A phenylalanine in a loop of the target, an antitoxin VbhA domain-containing protein from Eubacteriales, marked the site for this 94-residue helical minibinder. All structures and binding outcomes here were computed, and none was measured.

Target sequence: MTKKKKAVETVSETTRAAENRFSKEQLLMSERFRDRRDIADALLDDGVLYTVRDVEQKVENYMKGKVK

Starting binder: SMEELLEIMKELLIEAGMDEDLAEQMIENIKLLLKEIKKNPKHAEEYVEVIKENLEEYEDILGDKKVRKEFEKARKEFMKELRKFAKEAKKAAN

The two are predicted to dock like this:
Amino acid sequence: MTKKKKAVETVSETTRAAENRFSKEQLLMSERFRDRRDIADALLDDGVLYTVRDVEQKVENYMKGKVK
Amino acid sequence: SMEELLEIMKELLIEAGMDEDLAEQMIENIKLLLKEIKKNPKHAEEYVEVIKENLEEYEDILGDKKVRKEFEKARKEFMKELRKFAKEAKKAAN
């Protein structure tokens, strides 16, 4: 691993620190999760802040746990 | 100015029903990324893209179409100022 990869990792760490966080209510009312509102309602807790990435991961994991 | 445009965007988030503390989070996150541009001007364009993506994410979350359109307008103006800021930061590093 070279100096190039170290610099990329630093940008990634700052990107995660600066990720937007939203309440359950904001996410449920959003257009982004409109089609998945019932799933998000079941997976998310009031009083906890989530990144969009967190929510998408939770929804994806839930969908994978379903029968295929 | 960038700060004035950030305040406009914050007020739009509040108008759309976002909690004031969460709307202030937007400004603090953007300020963090602006600091990183000055510290690491070699990666300025990467940070500019992160800022763009972070602001666009609010547009995906906003439910009010009128407010979303106004936010988009302010974001586009902010991005013009930001790209100038990034160029100046790269020059100042020499």

That phenylalanine, F22, shared its loop with N20 and R21. Before it came a target helix bearing V11, T14, T15 and A18, and after it Q26, M29 and a loop from S30 to R32. The binder met this surface mainly with its second and third helices.

## Position 61

The first edit was I61→L, in binder helix 3, where isoleucine lay against target F22 and S30. Predicted binding rose, and the edit was kept. Leucine held both contacts and reached target Q26, perhaps because branching farther from the backbone suited this patch. Elsewhere, binder N29 gained a hydrogen bond to target N20, while binder M18 lost its contacts.

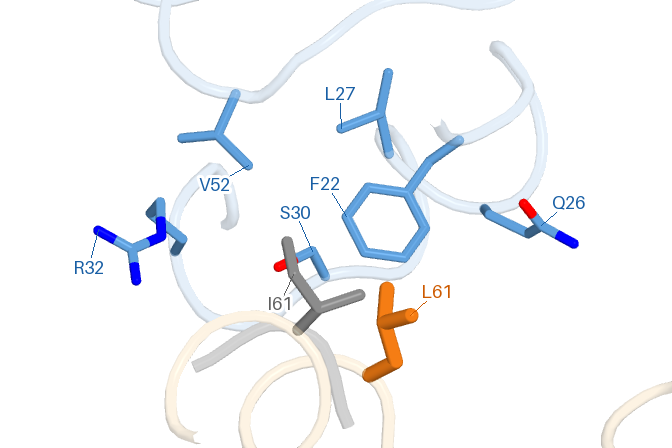
I61→L near target F22, Q26 and S30, with the old side chain gray, the new one orange and target residues blue. These views use one predicted model apiece and draw its polar contacts as dashes; the text follows the consensus of the predictions, so the two can differ.

## Positions 29 and 32

Next came N29→D/L32→V, in helix 2. N29 had hydrogen-bonded to target N20 and the backbone of A18, and L32 had touched A18. This candidate was predicted to bind far more loosely than the best design so far, with no reliable placement on the target. Aspartate cannot donate a hydrogen bond as asparagine does, which may have mattered, but the shortening at 32 could also have contributed.

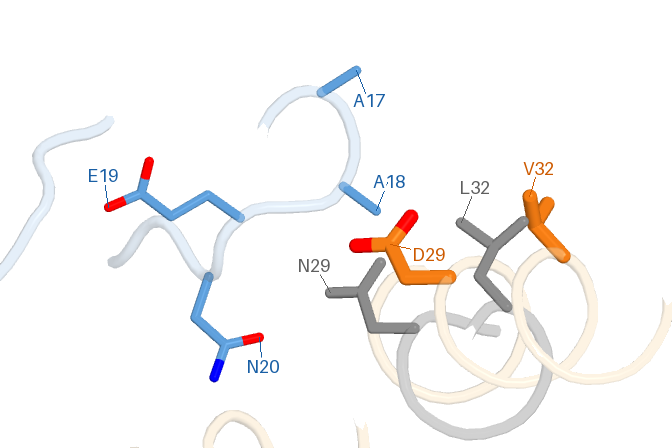
N29→D/L32→V beside target A17, A18, E19 and N20.

## Position 43

H43→F replaced a binder loop histidine that rested against target A7 and V11. The variant lost much of its predicted affinity, and its position became uncertain. Those nonpolar neighbors offered no obvious reason to reject phenylalanine.

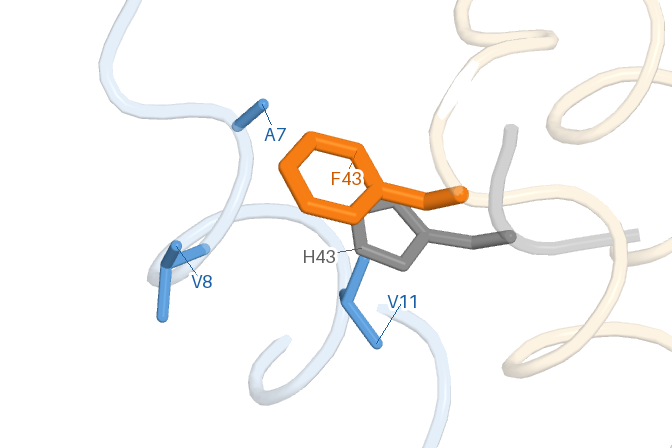
H43→F near target A7, V8 and V11.

## Position 57

E57→R changed a helix 3 glutamate that hydrogen-bonded to target N20 and lay against F22 and V52. Modelled binding dropped sharply, leaving no dependable complex. Arginine is longer, oppositely charged and a hydrogen-bond donor, so it probably could not reproduce glutamate's fit.

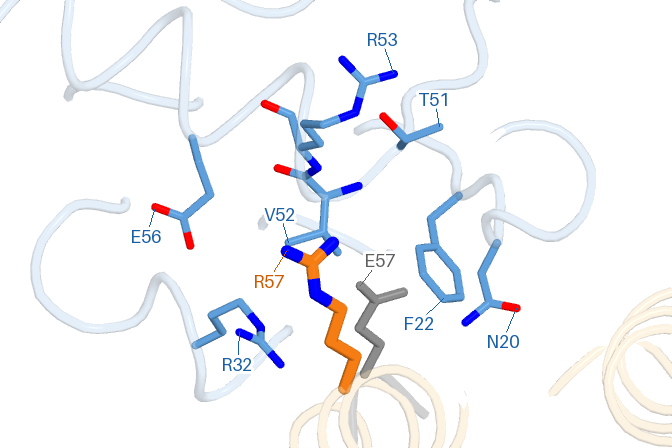
E57→R, laid onto the earlier design's pose, near target N20, F22, R32 and V52.

## Positions 53 and 57

E53→R/E57→M altered the same glutamate along with E53, which only grazed target R32. Binding was expected to be much weaker than for the best design so far, and no convincing arrangement emerged. Methionine would be a poor hydrogen-bond partner for N20, and the new arginine might repel R32; the two effects could not be separated.

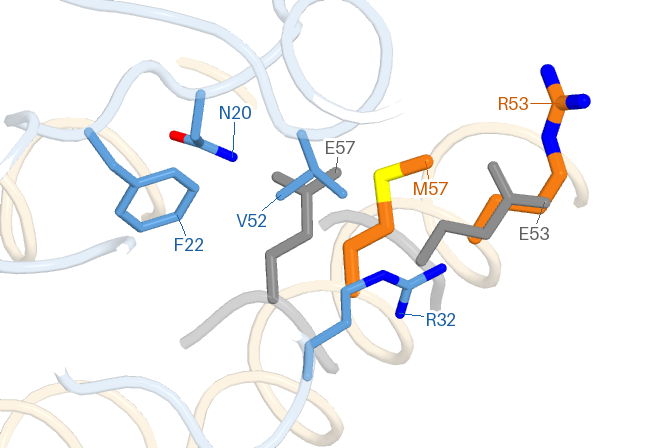
E53→R/E57→M near target N20, F22, R32 and V52.

## Position 25

Q25→R replaced a helix 2 glutamine that touched target N20 and hydrogen-bonded to the backbone of R21. The variant suffered a large loss of computed affinity and could not be placed with confidence. A longer, positive side chain may have fitted poorly beside that arginine-bearing loop.

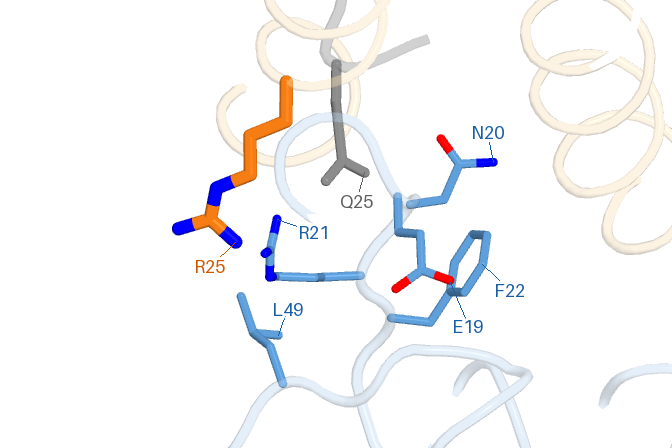
Q25→R beside target E19, N20, R21 and F22.

## Positions 50 and 63

In V50→S/G63→Q, the helix 3 valine had touched target T15, while the loop glycine had no lasting contact. Predicted binding rose, and both edits were carried forward. Serine stayed against T15, which binder L33 and Y47 now also reached, and glutamine hydrogen-bonded to the backbone of target M29. The new bond or the closer gathering around T15 could have explained the gain.

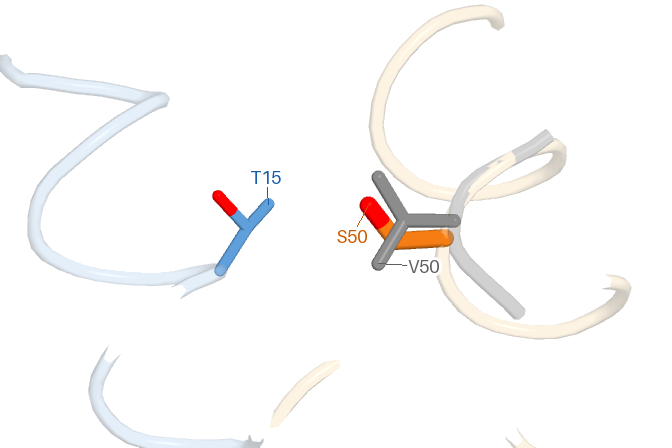
V50→S beside target T15.

## Position 57 again

E57→D shortened the glutamate that met target N20, F22 and V52 by one carbon. The model put this candidate behind the best design so far. Aspartate retained those contacts and even added a salt bridge to target R32, so the contacts did not explain the decline. Its shorter reach or lower helix propensity may have been responsible.

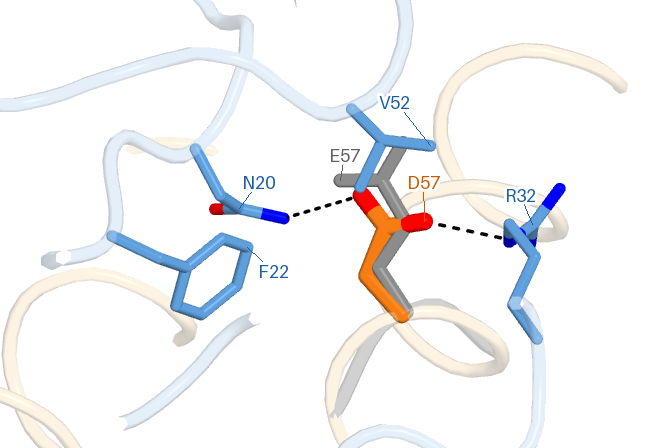
E57→D among target N20, F22, R32 and V52.

## Positions 47 and 57

Y47→G/E57→R removed a helix 3 ring lying across target V11, T14 and T15, and again replaced the glutamate bonded to N20. Predicted affinity fell steeply, with no trustworthy binding geometry. The arginine alone had already done as much, so this said little about the tyrosine.

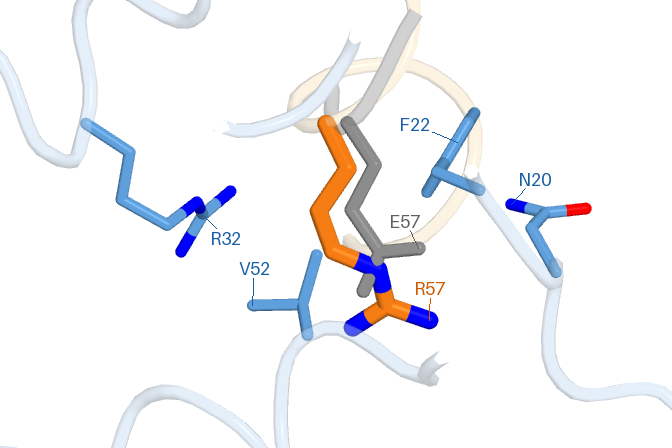
E57→R, laid onto the earlier design's pose, beside target N20, F22, R32 and V52.

## Position 8

I8→E put a charge in helix 1, where isoleucine had no persistent target contact. Modelled binding held about steady, and the edit was not kept. Glutamate likewise stayed clear of the interface.

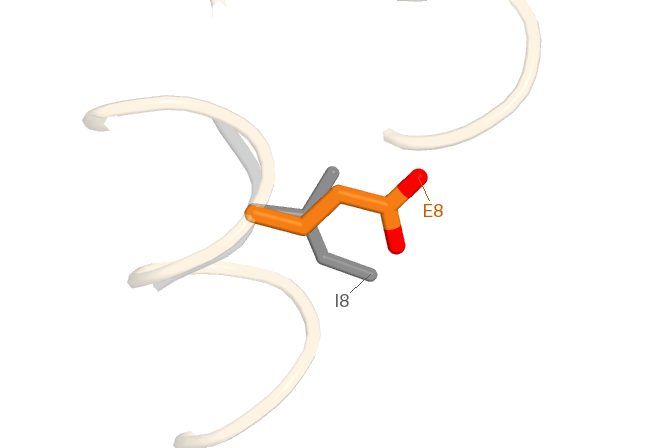
I8→E, with no target residue close enough to draw.

## Position 22

L22→V trimmed a helix 2 leucine that touched target F22 and Q26. Binding was predicted to be on a par with the best design so far, which retained leucine. Valine merely brushed Q26, suggesting that the leucine's contacts contributed little.

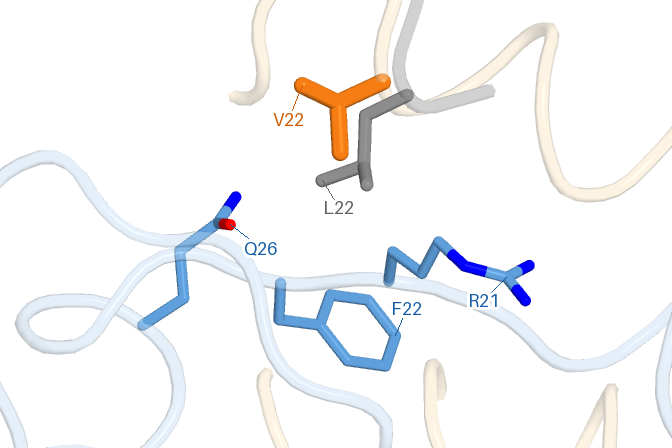
Binder L22→V near target R21, F22 and Q26.

## Positions 29 and 43

N29→Y/H43→A replaced the asparagine bonded to target A18 and N20, and the histidine touching V11. The variant lost a great deal of predicted affinity, and the model could not settle on a complex. Tyrosine was probably too bulky to mimic the amide, though alanine's shorter reach toward V11 may also have counted.

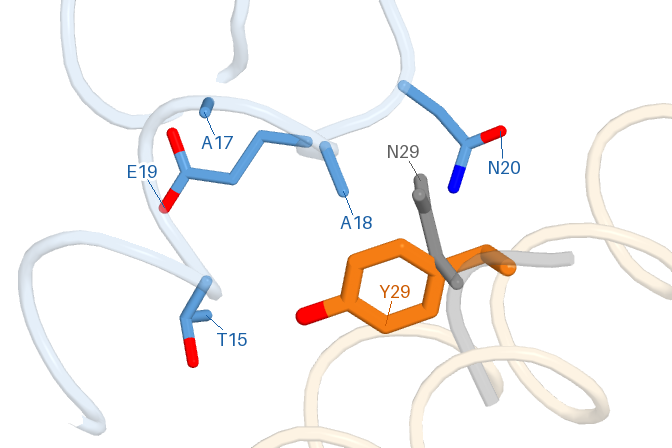
N29→Y beside target T15, A18 and N20.

## Positions 32 and 56

L32→I/E56→S changed two marginal binder residues: the leucine skimmed target T14 and A18, and the glutamate skimmed target R32. Computed binding rose, and both edits were kept. Isoleucine remained marginal, but serine hydrogen-bonded to R32, and binder E53 formed a salt bridge with it. The smaller serine may have let that arginine settle among its partners, although neither edit was tested alone.

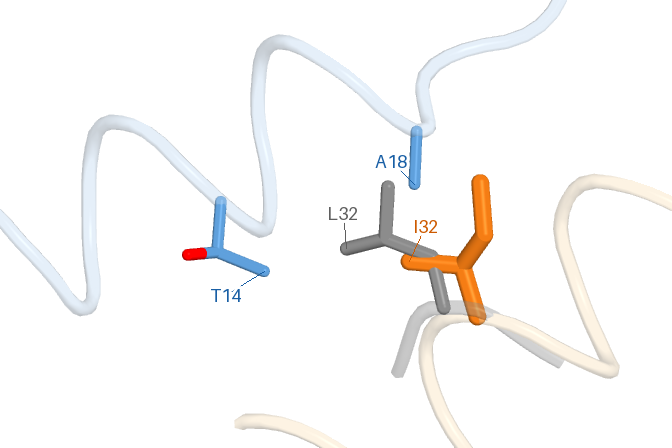
L32→I near target T14 and A18.

## Positions 25 and 57

Q25→L/E57→A removed the side chains that hydrogen-bonded to the target's R21 backbone and to N20, respectively. This candidate was expected to bind far more weakly than the best design so far, and had no credible docked position. Neither new side chain could make those bonds, so either loss might have sufficed.

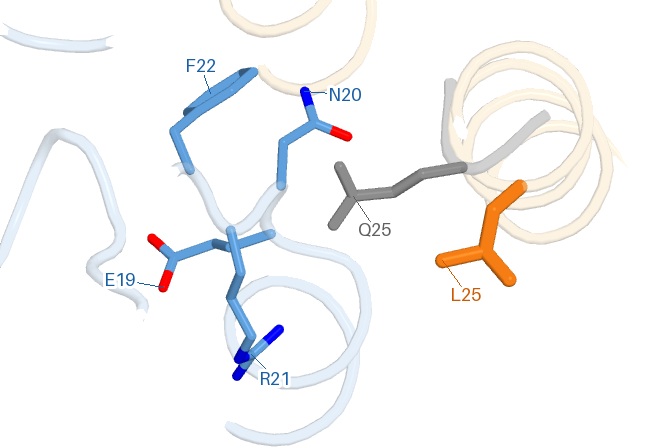
Q25→L, laid onto the earlier design's pose, beside target N20, R21 and F22.

## Positions 58 and 60

Y58→R/D60→E both lay in helix 3. The tyrosine had rested against target N20 and F22; the aspartate had made a backbone hydrogen bond with E31 and a salt bridge with R32. The variant lost substantial predicted affinity. Glutamate preserved both bonds, whereas arginine hydrogen-bonded to N20 but left F22, as did binder L22. Uncovering F22 was a plausible cause, though not an isolated one.

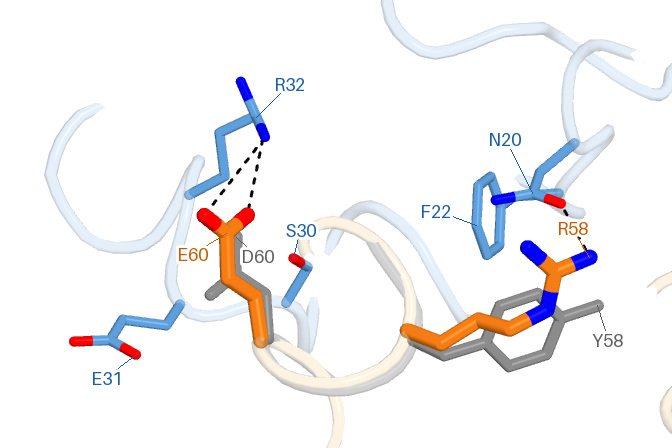
Y58→R/D60→E near target N20, F22, E31 and R32.

## Positions 26 and 43

M26→F/H43→F replaced a helix 2 methionine in faint contact with target N20 and the histidine against V11. Modelled binding dropped. F43 touched target A7, V8 and V11, but F26 made no stable contact, and binder N54 exchanged its hydrogen bond to N20 for one to the A18 backbone. Both candidates carrying F43 had thus fared worse, for reasons its contacts did not reveal.

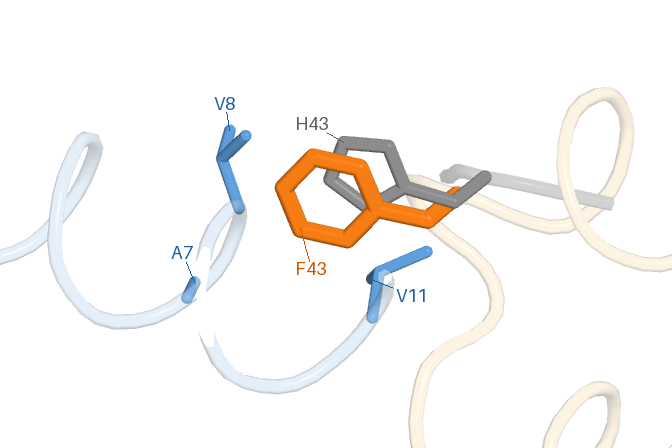
H43→F against target A7, V8 and V11.

## What this target wants

The best design overall carried L32→I/V50→S/E56→S/I61→L/G63→Q. It was predicted to bind far better than the start, with a confidently modelled interface.

Final binder: SMEELLEIMKELLIEAGMDEDLAEQMIENIKILLKEIKKNPKHAEEYVESIKENLSEYEDLLQDKKVRKEFEKARKEFMKELRKFAKEAKKAAN

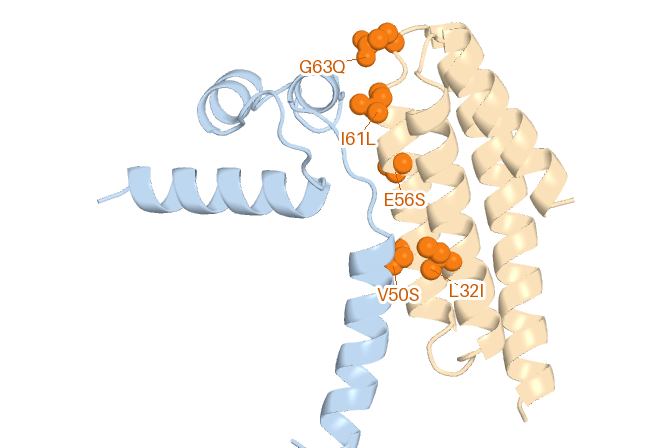
The final complex, with the target pale blue, the binder pale orange and side chains that differ from the start as orange spheres.

The predictions favored precise polar contacts around the target's N20 loop. The binder supplied amides at Q25, N29 and N54, and a glutamate at 57, where even aspartate fell short. Target F22 appeared to want nonpolar cover from binder Y58 and L61, with leucine preferred to isoleucine at 61.

On one flank, target R32 was best served by acidic E53 and D60 with a small, polar S56, while binder Q63 reached the backbone of target M29. On the other, binder H43, Y47 and S50 lay along target V11, T14 and T15. Support for S50, S56 and Q63 came only from paired edits.

The predictions argued against arginine at binder positions 25 and 57, phenylalanine at 43 and, less directly, replacing N29 or Y58. Positions 8 and 22 tolerated the edits tried, and extra contacts alone did not guarantee better predicted binding.